Side chains at the interface of a minibinder and an Oleiphilus immunity protein

The starting design is a helical minibinder of 63 residues, modelled against the immunity MXAN-0049 protein domain-containing protein of Oleiphilus messinensis. Its second and third helices lie against a target strand and neighbouring loops, while its acidic tail reaches another set of loops. All structures and changes in binding described here come from computation, and none has been checked by measurement.

Target sequence: MNYYQLSRNHFEDYGVTQNPVLPGHTSFLTGHVIHDTLPVLEFEVNYPDDVPLPHLFGNRVPLISPEMAGVMSSVGIDNFELFPALITNPISGKKWDNYLAFNVVGLVKAADMQRSSFDELMSAGIDNMETPLVAFREVVLIGEKLAGLKMFRMLESPDTLIVNETLVDALSENRPEDGWRVMVTDVDVS

Starting design: KIISEKLKNKLKEKIDKSKVPESIKKEFKKLLERAKKGEIDEDFAISTFTILTGIELPDEELN

Predicted structure:
Amino acid sequence: MNYYQLSRNHFEDYGVTQNPVLPGHTSFLTGHVIHDTLPVLEFEVNYPDDVPLPHLFGNRVPLISPEMAGVMSSVGIDNFELFPALITNPISGKKWDNYLAFNVVGLVKAADMQRSSFDELMSAGIDNMETPLVAFREVVLIGEKLAGLKMFRMLESPDTLIVNETLVDALSENRPEDGWRVMVTDVDVS
Amino acid sequence: KIISEKLKNKLKEKIDKSKVPESIKKEFKKLLERAKKGEIDEDFAISTFTILTGIELPDEELN
Repeated sequence: MNYYQLSRNHFEDYGVTQNPVLPGHTSFLTGHVIHDTLPVLEFEVNYPDDVPLPHLFGNRVPLISPEMAGVMSSVGIDNFELFPALITNPISGKKWDNYLAFNVVGLVKAADMQRSSFDELMSAGIDNMETPLVAFREVVLIGEKLAGLKMFRMLESPDTLIVNETLVDALSENRPEDGWRVMVTDVDVS
Repeated sequence: KIISEKLKNKLKEKIDKSKVPESIKKEFKKLLERAKKGEIDEDFAISTFTILTGIELPDEELN
């Protein structure tokens, strides 16, 4: 089973310029189920009107298209939640009301820290932290940790979204005419 | 991007008022100083705050 990092297109000059205001202790990075009813989440972007949005993008609150979320569901992925979003380019006034904020539930401890390259953000062992918190330059996964998983965020780096070949193949088979406009990066498994 | 002195001080204030353990507050403040030196990108400092506290700061507070 092959594994990949799924990420926004880092080569584009555009993105989210204003994230929504979230109530209380709501986060899209911690792997927790969001039980509260959220308002429609409002984002601002700087995409020109003639540049299509990526199907997965954003930063602190990830955004996904209904088409890509549909492909995830079609292959039996169910460990995520979707919340209505309204995206506006405040200069042109263009709006997109079909995108969704995207919360992946659960964090998985799966990094081979001896073979991965990273910058350490928080040390392991502080207040019973079993792993450091890191920014990966290149992630290597422990194969024994991956059995049966199709999509997950990493405990060592919650910004890192890992997917298996089942999803990647389905994305390829269902590729929209203009592409998904995302990055799919091979990940080594030890 | 190098974190500004203003944002560093804002995040320091917010972590001090948070419910995280004092050992975590201390290590996060060290991370903020590394970010001010340009060793850690500002975005990682912000995302670390959210991971530790569960709080997503609005963009108005990140200016």

Each mutant is made from the running best and compared with it, beginning with the starting design.

Binder Glu27, in helix 2, packs against target Met122 and Ile126. Hypothetically, would Glu27His make this binder worse at binding the target or better? Worse, by prediction. The mutant has no reliable docked position, so its contacts are unknown. A histidine ring may follow this surface less easily than the flexible glutamate.

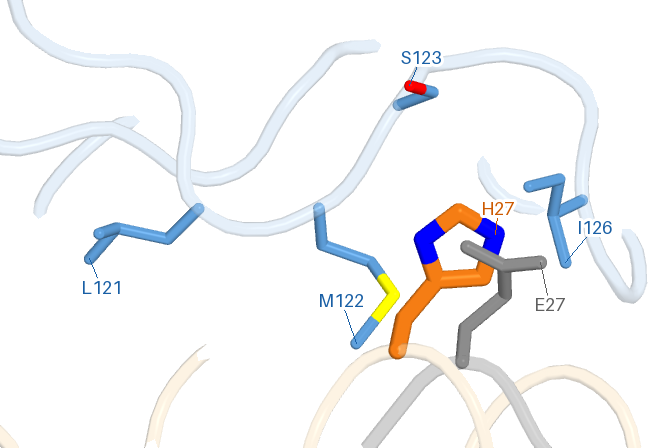
Glu27His near target Met122, Ser123 and Ile126, with the old side chain gray, the new one orange and target residues blue. Here and below, any dashes link polar atoms that lie close in one sampled model; a bond that most other predictions lack is treated as absent in the text.

Binder Arg34, also in helix 2, hydrogen-bonds to the backbone of target Glu120. Would the Arg34Ile variant bind the target less well than the running best? Yes, it is predicted to bind less well, and its placement becomes uncertain. Isoleucine's short hydrocarbon side chain cannot donate that bond, which probably explains the loss.

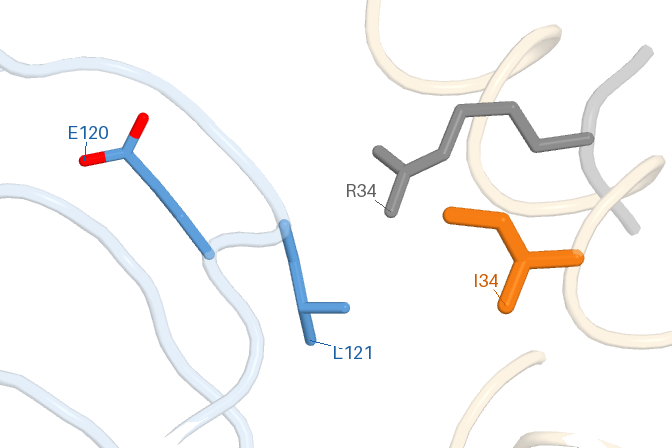
Arg34Ile beside target Glu120 and Leu121.

Binder Ser47, in helix 3, only grazes target Leu29 and Asp159. What happens to binding in the Ser47His variant? It likely goes down. No dependable complex emerges. Perhaps the ring fits awkwardly here while, being mostly uncharged, offering the aspartate little attraction.

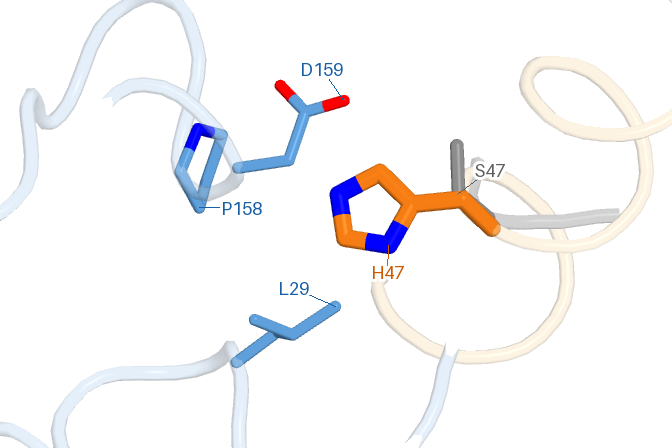
Ser47His near target Leu29, Pro158 and Asp159.

Next door, binder Thr48 rests on target Met122. Would Thr48Ile likely compromise the hold of the binder on the target? Yes, the hold probably weakens, and the model cannot place the mutant with confidence. Isoleucine might seem a natural partner for methionine, but its extra bulk may not fit, or the threonine hydroxyl may matter.

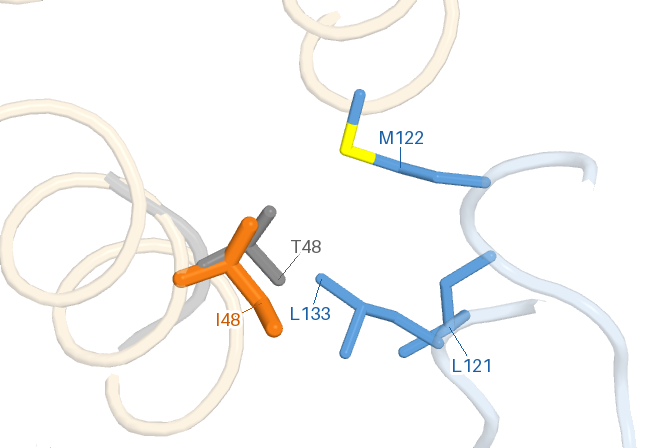
Thr48Ile among target Leu121, Met122 and Leu133.

Binder Leu52, further along helix 3, also packs against target Met122. Hypothetically, would Leu52Val weaken or strengthen binding? It is predicted to strengthen it, and this mutant becomes the running best. Valine makes only glancing contact with target Met122 and Leu133, so added packing does not explain the gain. A smaller side chain may let the surrounding helix settle more comfortably.

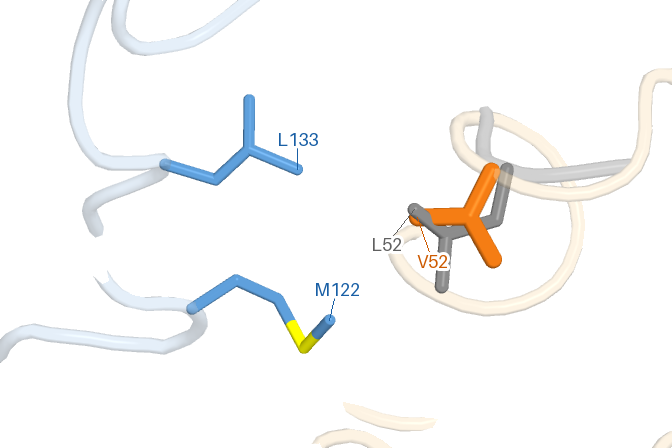
Leu52Val beside target Met122 and Leu133.

In the binder's tail, Asp59 packs against target Asn19, hydrogen-bonds to its side chain and backbone, and forms a salt bridge with target Arg60. Would the Asp59Tyr variant bind less well than the running best? Yes, far less well in the prediction, with no trustworthy binding arrangement. Tyrosine removes the charge and puts a large ring into a compact polar network, probably disrupting it.

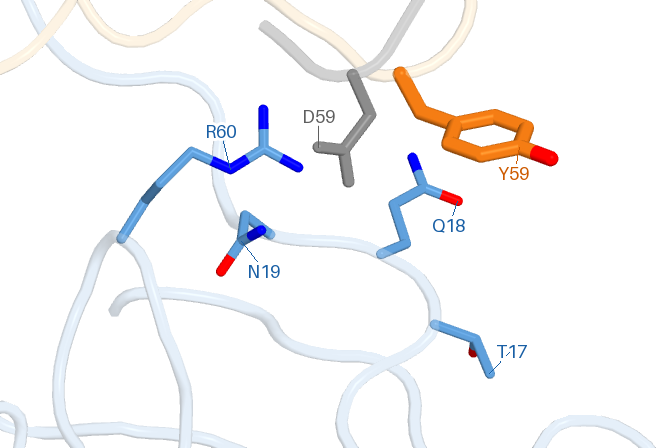
Asp59Tyr near target Gln18, Asn19 and Arg60.

Binder Ser23, in helix 2, just brushes target Asp127. What happens to binding in the Ser23Thr variant? It likely stays put, and the change is not kept. Threonine makes no lasting contact with the target, suggesting that an extra methyl group matters little at this edge of the interface.

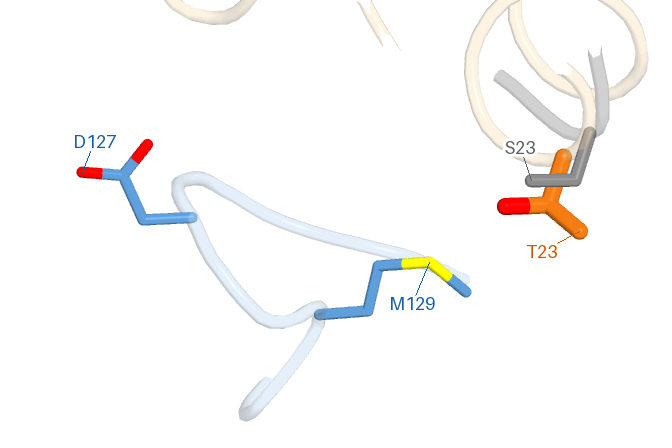
Ser23Thr near target Asp127 and Met129.

In the running best, binder Ser47 is only in light contact with target Asp159. Would Ser47Lys likely compromise the binder's hold? Unlikely; the hold would probably tighten, and the change is carried forward alongside Val52. Lysine packs against target Leu29 and Asp159 and forms a salt bridge with the latter. Its flexible hydrocarbon stem and charged tip appear to suit both neighbours, a combination histidine could not offer.

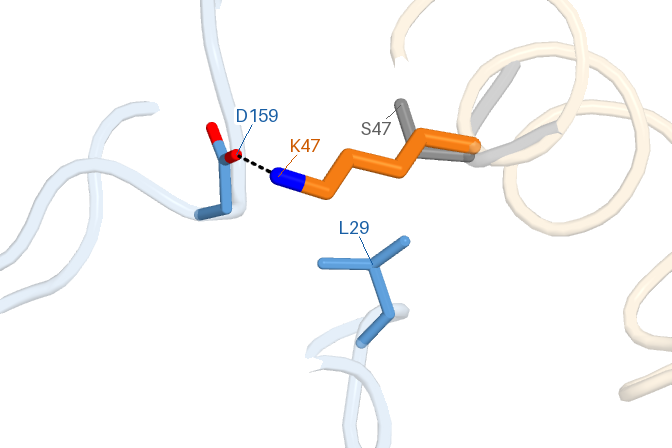
Ser47Lys beside target Leu29 and Asp159.

Binder Asp59 now packs against and hydrogen-bonds to target Gln18 and Asn19, while pairing with Arg60. Hypothetically, would Asp59Asn make this binder worse or better? Much worse, according to the model. Asparagine trades those contacts for a hydrogen bond to the backbone of target Thr17, and binder Glu56 also loses its salt bridge with target Arg60. Since the two side chains are nearly the same size, the missing charge is the likely cause.

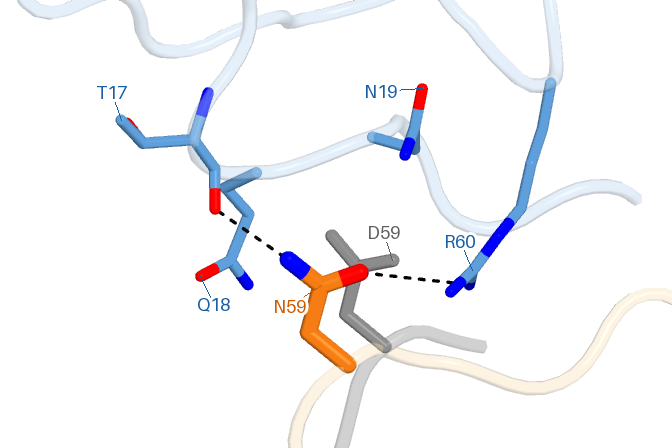
Asp59Asn among target Thr17, Gln18, Asn19 and Arg60.

Binder Glu56, in the same tail, lies against target Leu22 and Arg60 and forms a salt bridge with that arginine. Would the Glu56Ala variant bind less well than the running best? Yes, a large drop is predicted, and the docking is no longer reliable. Alanine has neither the reach nor the charge for these contacts, so the tail presumably loses an anchor.

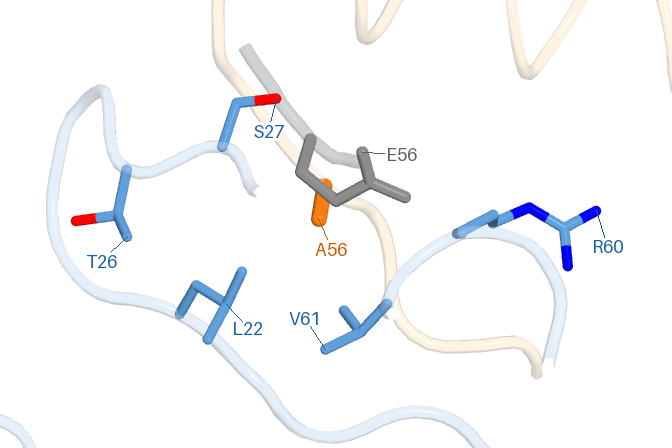
Glu56Ala near target Leu22, Ser27 and Arg60.

Binder Leu31, in helix 2, packs against target Leu121. What happens to binding in the Leu31Ser variant? It likely falls steeply. The model finds no convincing placement. Small, polar serine probably leaves a gap where the leucines met, and may also loosen the binder's own fold.

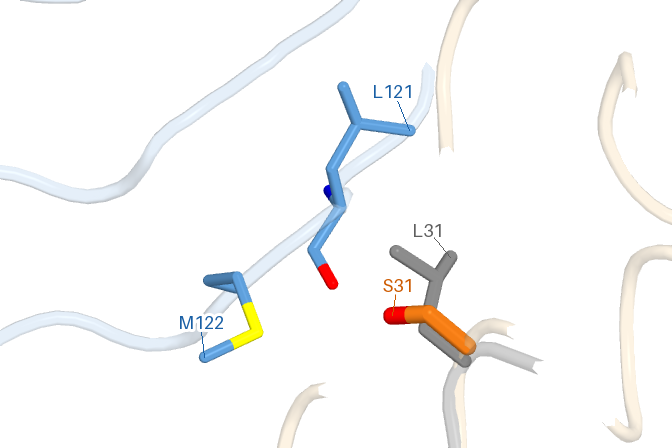
Leu31Ser near target Leu121 and Met122, with the variant laid onto the earlier design's pose.

Binder Thr53, in helix 3, makes only faint contact with target His25. Would Thr53Leu likely compromise the binder's hold? Yes, probably severely, and the mutant cannot be confidently positioned. So slight an original contact does not explain the loss. The larger, nonpolar side chain might disturb the way the helix leads into the tail.

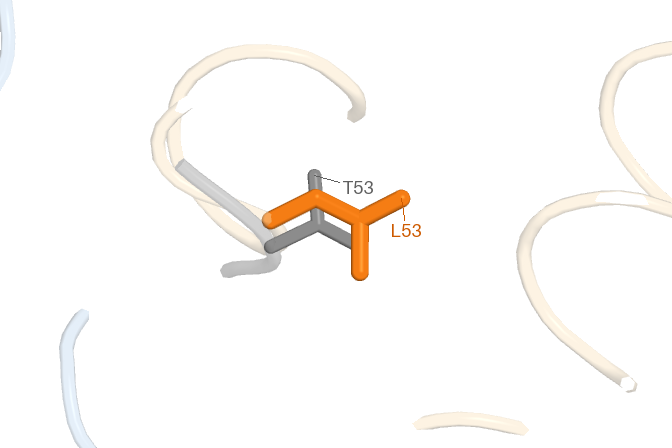
Thr53Leu, with no target residue close enough to be drawn.

Binder Phe44, in helix 3, packs against target Leu121 and Ala135. Hypothetically, would Phe44Asp make this binder worse at binding the target or better? Far better, by prediction, and the change joins Val52 and Lys47 in the running best. Aspartate still touches target Leu121 but no longer packs against Ala135. Elsewhere, binder Glu27 gains a hydrogen bond to target Ser123, and binder Glu56 gains one to target Ser27. Aspartate is no obvious match for a nonpolar patch, so removing the bulky ring may be what helps, by letting the binder reseat.

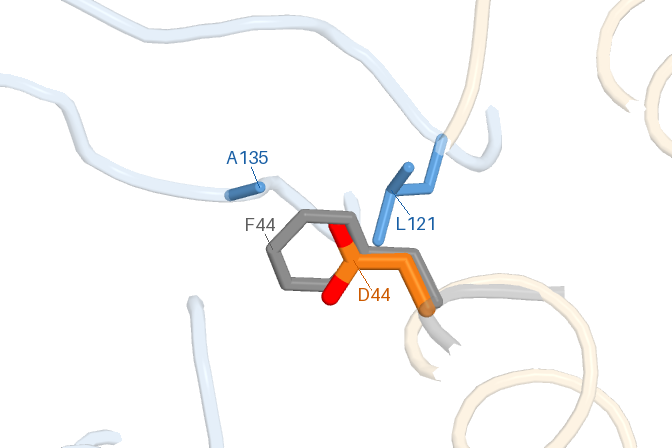
Phe44Asp beside target Leu121 and Ala135.

Binder Pro21, in the loop before helix 2, rests against target Asp127. Would the Pro21Tyr variant bind less well than the running best? Yes, it is expected to bind far less well, and its position on the target is unresolved. Proline may hold the loop in shape, whereas tyrosine frees the backbone and adds considerable bulk.

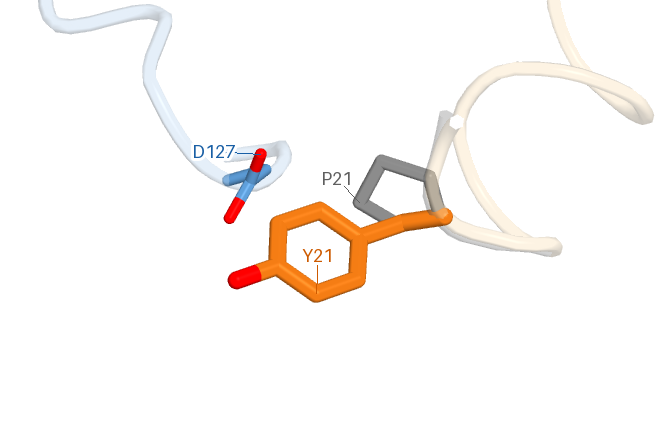
Pro21Tyr near target Asp127, with the variant laid onto the earlier design's pose.

With Asp44 in place, binder Asp59 still engages target Gln18, Asn19 and Arg60. What happens to binding in the Asp59Asn variant on this background? It likely goes down sharply. Asparagine keeps its packing on Gln18 and the bond to the Asn19 backbone, but loses the other hydrogen bonds and the salt bridge. Binder Glu56 also lets go of target Ser27. As with both earlier changes here, losing the negative charge seems costly.

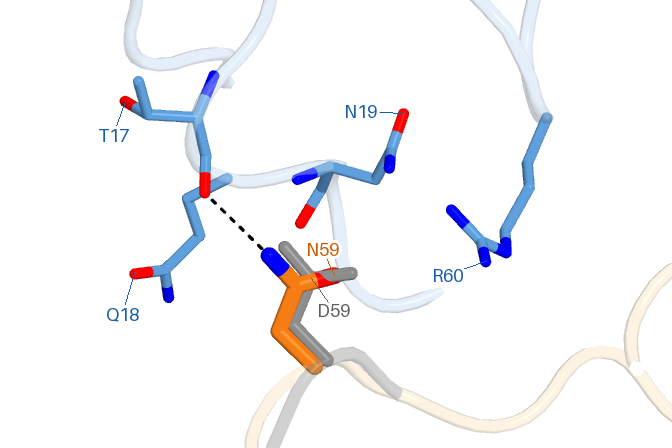
Asp59Asn on the Asp44 background, near target Thr17, Gln18, Asn19 and Arg60.

The best design overall carries Phe44Asp, Ser47Lys and Leu52Val. It is predicted to bind far better than the starting design, and its interface is modelled with confidence.

Final design: KIISEKLKNKLKEKIDKSKVPESIKKEFKKLLERAKKGEIDEDDAIKTFTIVTGIELPDEELN

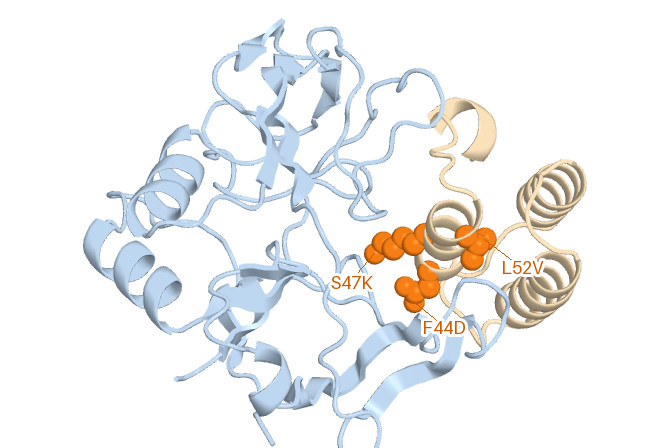
The whole final complex, with the target pale blue, the binder pale orange and side chains that differ from the start as orange spheres.

For this target, the predictions favor an acidic binder tail, with Glu56 and Asp59 pairing with target Arg60 and hydrogen-bonding to the nearby loops. They also favor a long, positive side chain at binder position 47, lying on target Leu29 and reaching Asp159. Along the target stretch from Glu120 to Asp127, the preferred binder residues are Arg34 for its backbone bond, Leu31 for nonpolar packing, flexible Glu27, compact Thr48 and Pro21 in the loop. Binder Ile24, Ile40 and Ile51 add nonpolar contacts, though none was varied.

The predictions favor smaller side chains than the original ones at binder positions 44 and 52, while position 23 accepts serine or threonine. They argue against neutralizing either tail anchor, replacing Leu31 with a small polar residue, removing the donor at 34, introducing aromatic rings at 21, 27 or 47, and putting larger nonpolar groups at 48 or 53.